# Shaping a minibinder against a cupin from Terriglobus roseus

The starting design was a 73-residue minibinder that laid its second helix across the strands of its target, a cupin domain-containing protein from Terriglobus roseus. All structures and binding effects described here were inferred by computation, not observed in experiments.

Target sequence: MNRREMMIAVSASALLGKGLVAEAKTGSAAEPLLKDSKVYQFEDLPRVHLAHGQEDQVVLQGALATGEGLEVHETTLPPGQMPHLAHRHIHSELMLVRSGLLEFDNDGTKTVAGPGGVFFVGSNVLHAVKCVGDVAANYYVVAIGRG

Starting design: SEEEVKEELEELFEELKEEYGLDDVELEIYAEDGDYYYEFYPYEYYGYPYYRFFRRFLAKAAQLEAAAKAAAQ

Here is the predicted structure of the unmutated complex.
Amino acid sequence: MNRREMMIAVSASALLGKGLVAEAKTGSAAEPLLKDSKVYQFEDLPRVHLAHGQEDQVVLQGALATGEGLEVHETTLPPGQMPHLAHRHIHSELMLVRSGLLEFDNDGTKTVAGPGGVFFVGSNVLHAVKCVGDVAANYYVVAIGRG
Amino acid sequence: SEEEVKEELEELFEELKEEYGLDDVELEIYAEDGDYYYEFYPYEYYGYPYYRFFRRFLAKAAQLEAAAKAAAQ
Repeated sequence: MNRREMMIAVSASALLGKGLVAEAKTGSAAEPLLKDSKVYQFEDLPRVHLAHGQEDQVVLQGALATGEGLEVHETTLPPGQMPHLAHRHIHSELMLVRSGLLEFDNDGTKTVAGPGGVFFVGSNVLHAVKCVGDVAANYYVVAIGRG
Repeated sequence: SEEEVKEELEELFEELKEEYGLDDVELEIYAEDGDYYYEFYPYEYYGYPYYRFFRRFLAKAAQLEAAAKAAAQ
């Protein structure tokens, strides 16, 4: 689906008017409490493939005893790719570069970071990520909070 | 078979949609040589509860794929 077709589909969803009502009623799903400390070996992480050559390596998802949601995964992103278009959400994120070069777009300010670089995304800040090197990049995503 | 696995993955997606109270998300699955590729629509809805929903689906899908691969051995 090209960008124009995708924009048309998004417009049709918006015309249904469900977003306002759905937000008032959604989010009741219980996620498991993360009770056990664990070491995750990279080679043991389950992998999933996404449309544009992206591979995610799954680490964990659940609720903390203090009430916060936590989700962690790694992403391998081919040169020139983005995992998705720029977006925003209420939960905060950390993205930690493991290998390769990533361009982080922080509400219009673009910065390239290599291994060891960290991008913290605050609540509802528009952000994007793109692999800008000649080789695939890998980075951790730590999603903090449910709301 | 790949078709049976796709059907299980689609069923999983619909069960999770109901659990999270969502009705405006769609999934496409492509299978090739024992690998499965996922595409979600629309991409712009990655906030709560969409983000948690998609990540949980992917985690469960990875487990289902791994189990299917092991059974085929």

On the binder's helix 2, Y51, R52 and R55 met the target's acidic E31, D56 and E71, while L58 rested against target V48 and L50. Binder strand 2 paired through the backbone of Y38 with target H49 and A51, and Y20 on helix 1 hydrogen-bonded to target E31.

Each new design was built from and compared with the best so far, called the working design. Residues belong to the binder unless identified as the target's.

## Helix 2 and the paired strand

Y41H+R52H+L58Q+A62R ranked far lower than the start, with no reliable binding arrangement. R52 had formed a salt bridge with target E31 and hydrogen bonds to the backbone of target G62 and L70. Histidine, shorter and mostly neutral, probably could not replace it, although a polar glutamine facing target V48 and L50 may also have hurt.

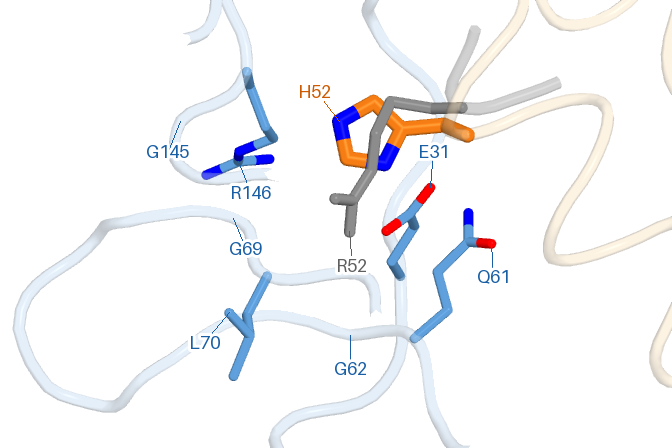
R52H laid onto the earlier pose, with the old side chain gray, the new one orange, and target residues including E31, G62 and L70 blue. The close-ups each come from a single predicted structure, whose polar contacts are dashed; only those that persist from model to model count as bonds in the text.

Y20H+D23E+Y38Q+A62G was strongly disfavored by the calculation and could not be placed with confidence. Glutamine can still pair through its backbone, but it lacks the ring that Y38 had set against target V48. The bond from Y20 to target E31 was also at risk.

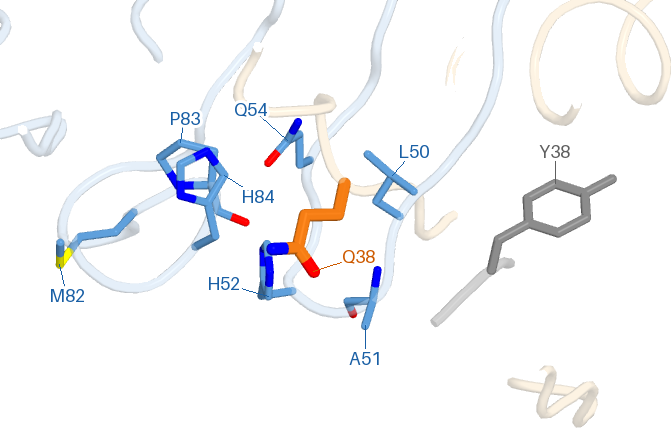
Y38Q laid onto the earlier pose, near target L50, A51 and H52.

D23S+Y41R+Y48F+A59W ranked about level with the start and was not kept. The binder shifted, with F48 still against target R146 but no longer against target G147. W59 touched target V58 as alanine had, suggesting room for a larger side chain there.

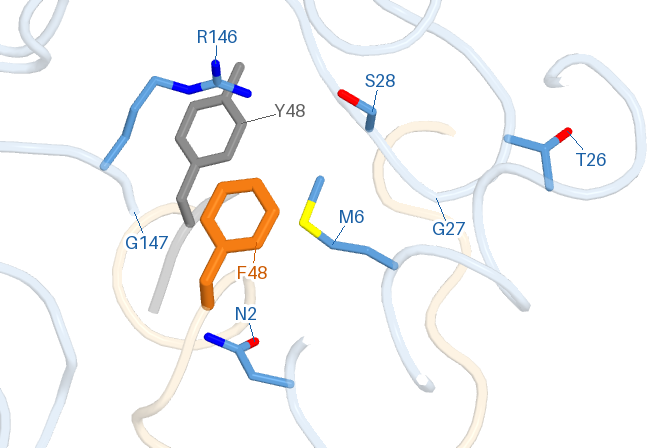
Y48F beside target R146 and G147.

Y36S+Y37H+Y41D+R55Q was predicted to weaken binding greatly, and no dependable pose emerged. Neutral glutamine cannot reproduce the salt bridges from R55 to target D56 and E71, a plausible cause. However, Y37, which had lain against target H49, changed too.

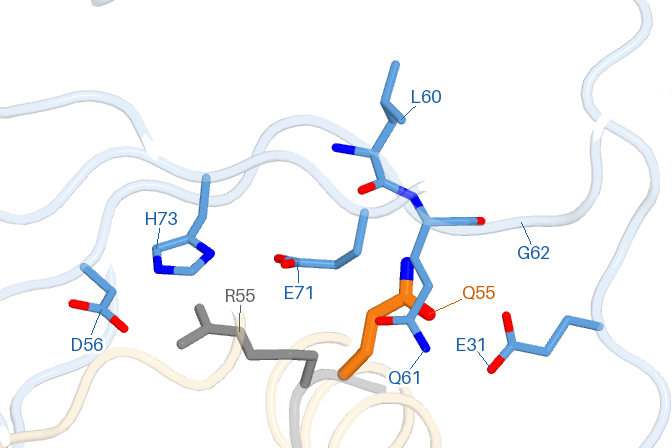
R55Q laid onto the earlier pose, facing target D56, E71 and H73.

## The start of helix 2 and the neighboring loops

F40L+Y46F+Y48H+A59L came out ahead in the prediction and became the working design. L59 lay against target L60, a natural hydrophobic pairing, whereas alanine had met target V58. F46 kept its contact with target H84, H48 only grazed the target's loops, and L40 made no steady contact. As the binder shifted, Y20 gained backbone hydrogen bonds with target G27 and S28. No single substitution can be credited.

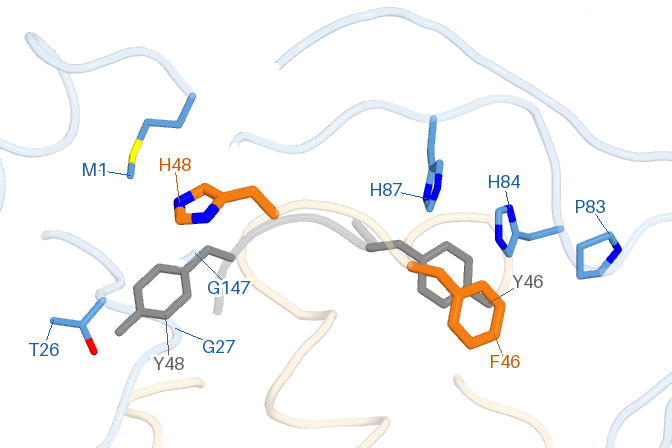
Y48H and Y46F near target H84, H87 and G147.

Y20M+Y36R+G47A+L58V fell far behind this new working design in the prediction. Methionine retained none of Y20's hold on target T26 to A29 and E31. The smaller V58 reached target V48 but not L50, and in the altered pose Y51 lost its hydrogen bond to target E71. The damage therefore seemed spread across the interface.

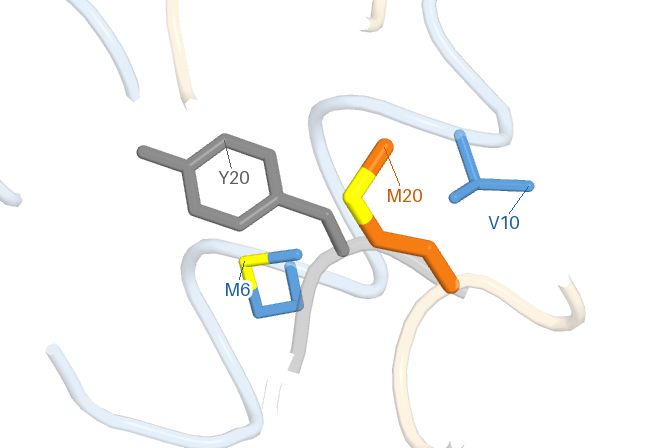
Y20M near target M6 and V10, with the old binder laid onto the new pose.

## The arginines and their surroundings

L22G+D24E+Y36F+R52S ranked lower. S52 preserved the backbone hydrogen bond to target Q61, which needs no particular side chain, but lost the salt bridge to target E31 and the bonds to target G62 and L70. Serine presumably lacked the reach and charge. Positions 22 and 24 also released target G27 and K25.

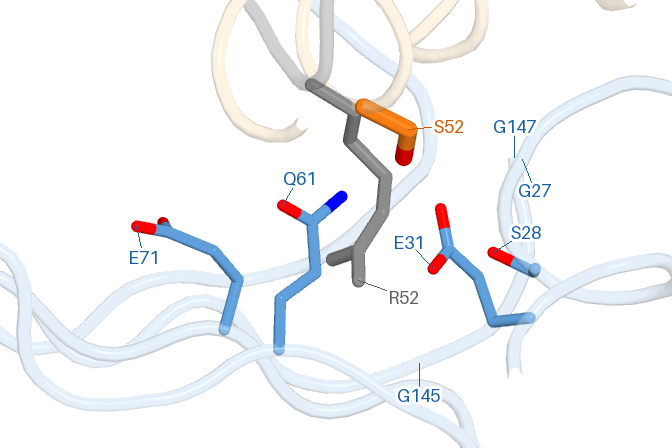
R52S near target E31, Q61 and E71.

With Y20H+F46H+Y51H+R52H, the design was far less likely to bind, by the model, and its placement was uncertain. Y20 and R52 had both engaged target E31, and Y51 had hydrogen-bonded to target E71. Histidine can donate hydrogen bonds, but may have been too short to reach these carboxylates.

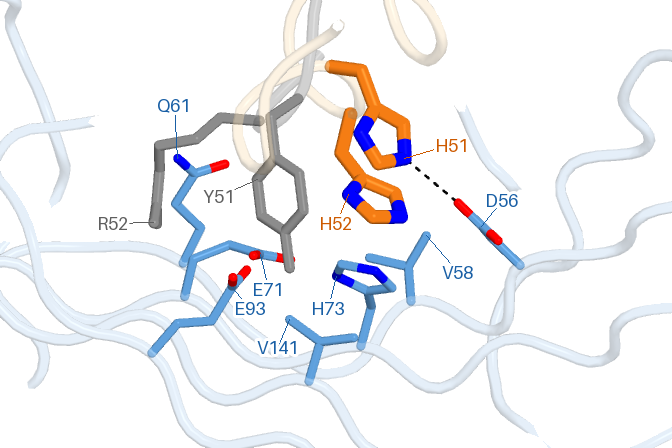
R52H and Y51H near target Q61, E71, H73 and E93.

E19M+G21H+R55K+R56N was disfavored by the calculation. K55 kept the salt bridge to target D56 but lost that to target E71, along with a hydrogen bond to target H73. Arginine's broad guanidinium group may span neighboring partners better than lysine's compact amine. Meanwhile, N56 stayed against target Q61 but gave up R56's contact with target P32.

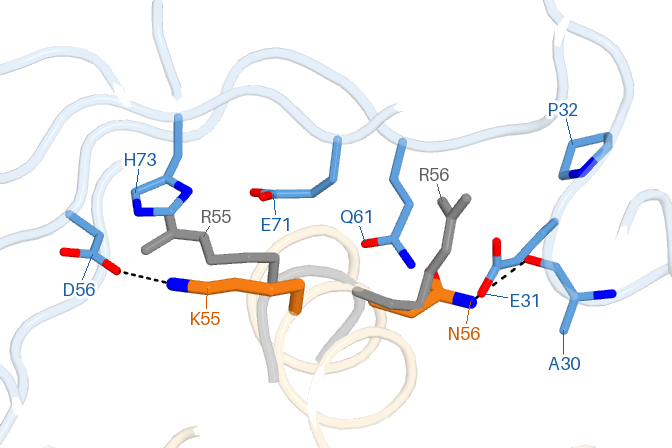
R55K and R56N among target P32, D56, Q61 and E71.

## Strand 2 and the flanks of helix 2

D24E+Y37L+P49L+F54D ranked much lower, leaving no trustworthy pose to inspect. F54 had covered target L50, and a charged aspartate is costly to bury against leucine. The rings of Y37 and P49, previously against target H49 and G27, were also gone.

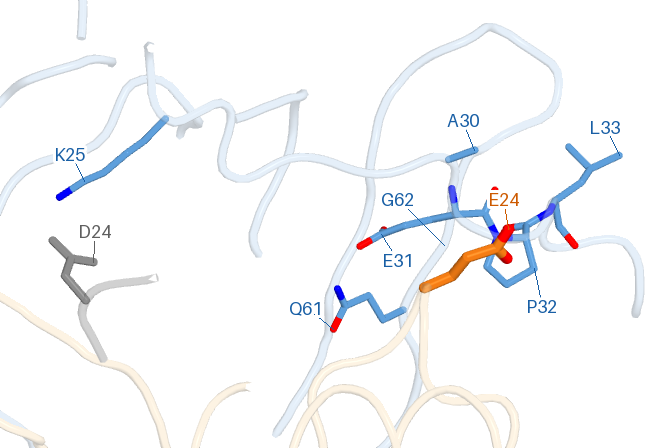
D24E laid onto the earlier pose, near target K25, A30 and E31.

The calculation heavily disfavored Y37N+Y38H+Y43F+A62L and found no convincing complex. Y37 and Y38 had leaned on target H49 and V48 where the strands paired, so smaller, more polar residues may have supported that pairing poorly. Leucine at position 62 might also have crowded target P46.

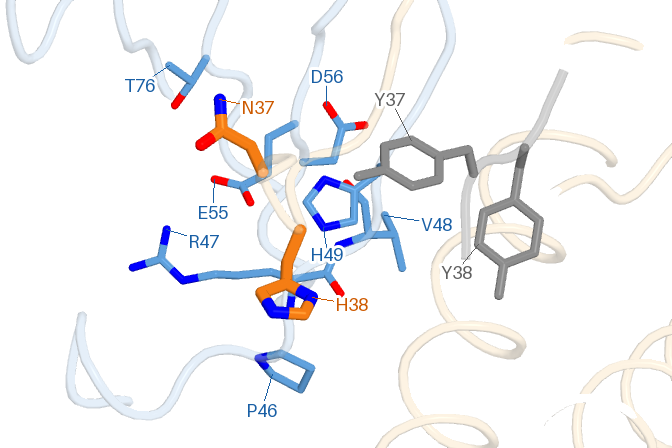
Y38H and Y37N laid onto the earlier pose, beside target R47, V48 and H49.

Y20F+P49V+A62V+E65A came out far behind in the prediction. Phenylalanine lacks the hydroxyl that can bond to target E31, and F20 made no steady target contact at all. V62 added a contact with target V48, but the binder moved and R52 lost its bond to target G62. The hydroxyl may help anchor this region, though it was not tested alone.

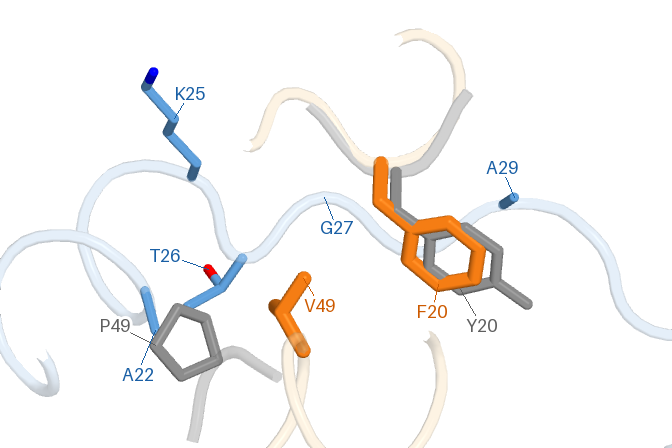
Y20F and P49V near target A22, T26 and G27, with the old binder laid onto the new pose.

E39P+E44K+F54I+R55A was predicted to weaken binding sharply and had no well-defined pose. Alanine removed the charge that had faced target D56 and E71. Proline, which restricts the backbone, may also have distorted strand 2 next to Y38.

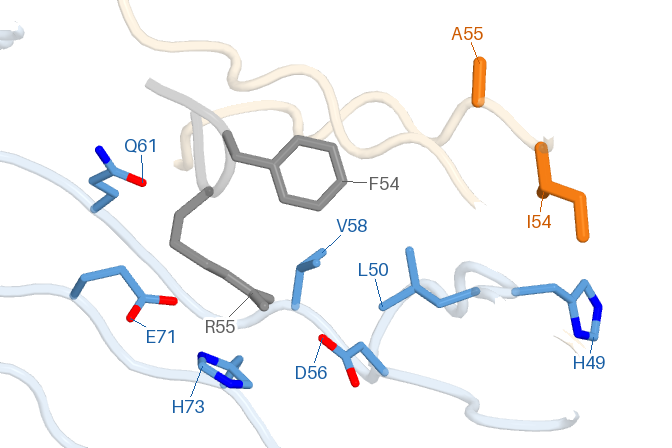
R55A and F54I laid onto the earlier pose, near target L50, D56 and E71.

## Along the face of helix 2

E19R+L22I+Y36K+R52W ranked far lower, without a credible placement. Tryptophan is large but rigid and uncharged, and probably could not serve both target E31 and the nearby backbone as R52 had.

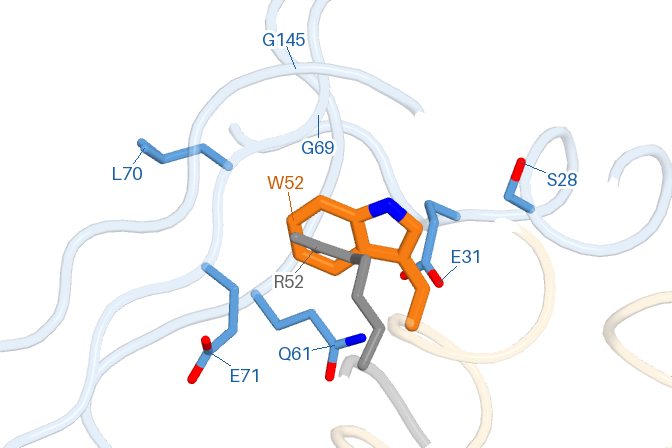
R52W among target E31, Q61, G69 and L70.

By the model, Y36S+Y37L+F46T+L58F was much less likely to bind, and its position was unresolved. It removed the aromatic rings that had met target H49 and H84 and put a bulkier residue against target V48 and L50. Either lost surface contact or crowding could explain the result.

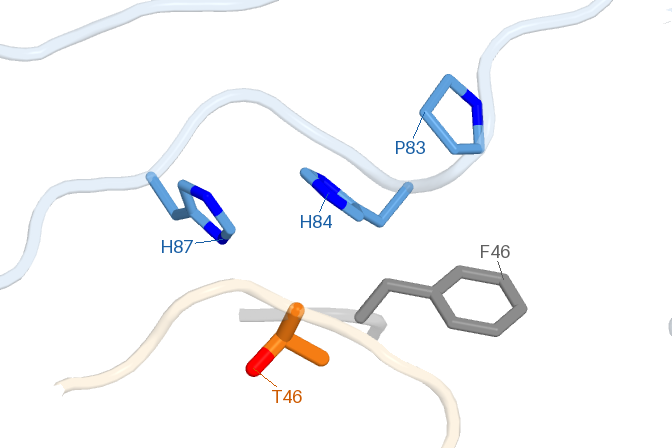
F46T beside target P83, H84 and H87.

G47S+Y50F+R55Q+L58I was strongly disfavored by the calculation, with no secure pose. Glutamine again left target D56 and E71 without their positive partner. Isoleucine is as hydrophobic as leucine, but branches closer to the backbone and may have fitted target V48 and L50 less well.

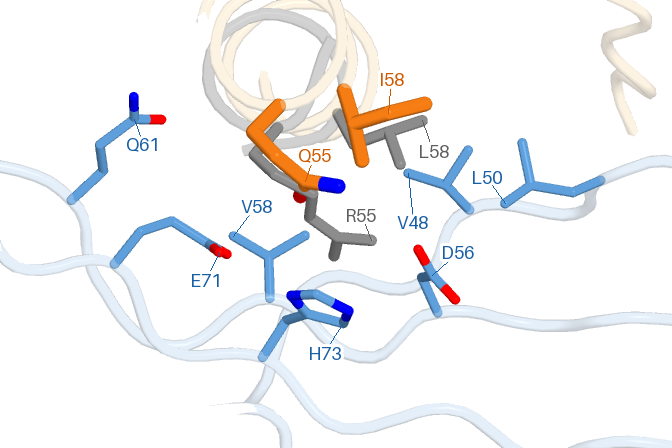
R55Q and L58I near target V48, L50, D56 and E71.

E44L+R52E+R55W+R56T finished far behind in the prediction. E52 brought a negative charge close to target E31, probably turning attraction into repulsion. W55 covered target D56 and E71 without salt bridges, and T56 only brushed target Q61. New contacts from L44 to target H84 and H87 evidently did not compensate.

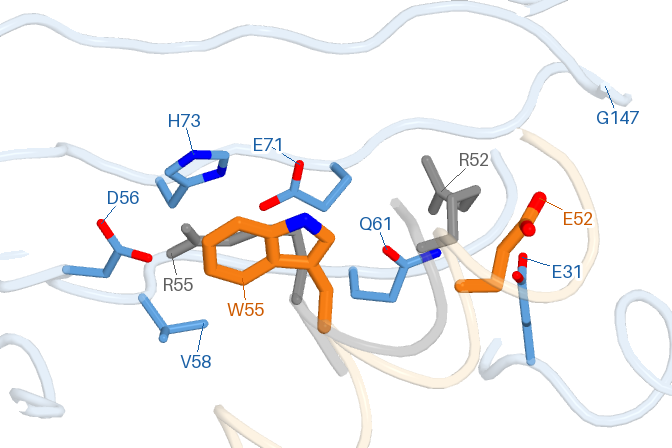
R55W and R52E facing target E31, D56, E71 and H73.

D23E+P49S+L64I+A66K ranked higher and became the working design. The substituted residues' own contacts do not explain this: S49 only skimmed target T26, and the others made no steady contact. However, neighboring H48 now nestled against target H91, hydrogen-bonding to it and to the backbone of target G147. Replacing proline may have let the start of helix 2 adjust. Y20 lost its backbone bonds to target G27 and S28, suggesting that these were dispensable.

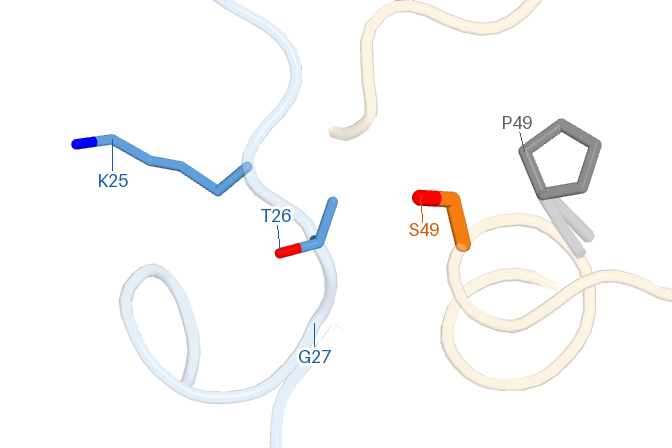
P49S near target K25, T26 and G27.

## The whole interface

That design was the best overall, ranking far above the start with a confidently predicted interface. It carried F40L+Y46F+Y48H+A59L together with D23E+P49S+L64I+A66K.

Final design: SEEEVKEELEELFEELKEEYGLEDVELEIYAEDGDYYYELYPYEYFGHSYYRFFRRFLLKAAQIEKAAKAAAQ

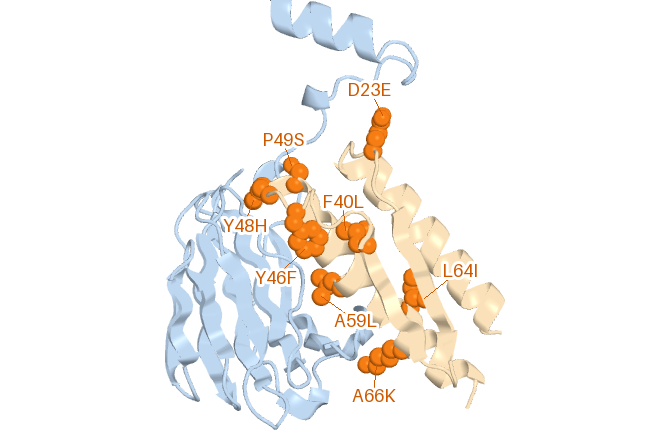
The final complex, with the target pale blue, the binder pale orange and the side chains that differ from the start as orange spheres.

Because substitutions always came in groups, the preferences at individual positions remain inferences. Most consistently, the predictions favor long, positively charged side chains against this target's acidic residues: R52 for target E31 and the nearby backbone, and R55 for target D56 and E71. They also favor tyrosines at positions 20 and 51, which hydrogen-bond to target E31 and E71.

Around this polar center, the predictions favor Y37 and Y38 on the paired strand, F54 and L58 over the target's V48 and L50 patch, and a small alanine at 62. Position 46 accepts tyrosine or phenylalanine, position 59 has room for a larger hydrophobic residue, and histidine at 48 can reach target H91 and G147. They argue against shortening, neutralizing or reversing the charge of R52 and R55, removing Y20's hydroxyl, stripping aromatic rings from the paired strand, or changing the shape or polarity of the hydrophobic residues at 54 and 58.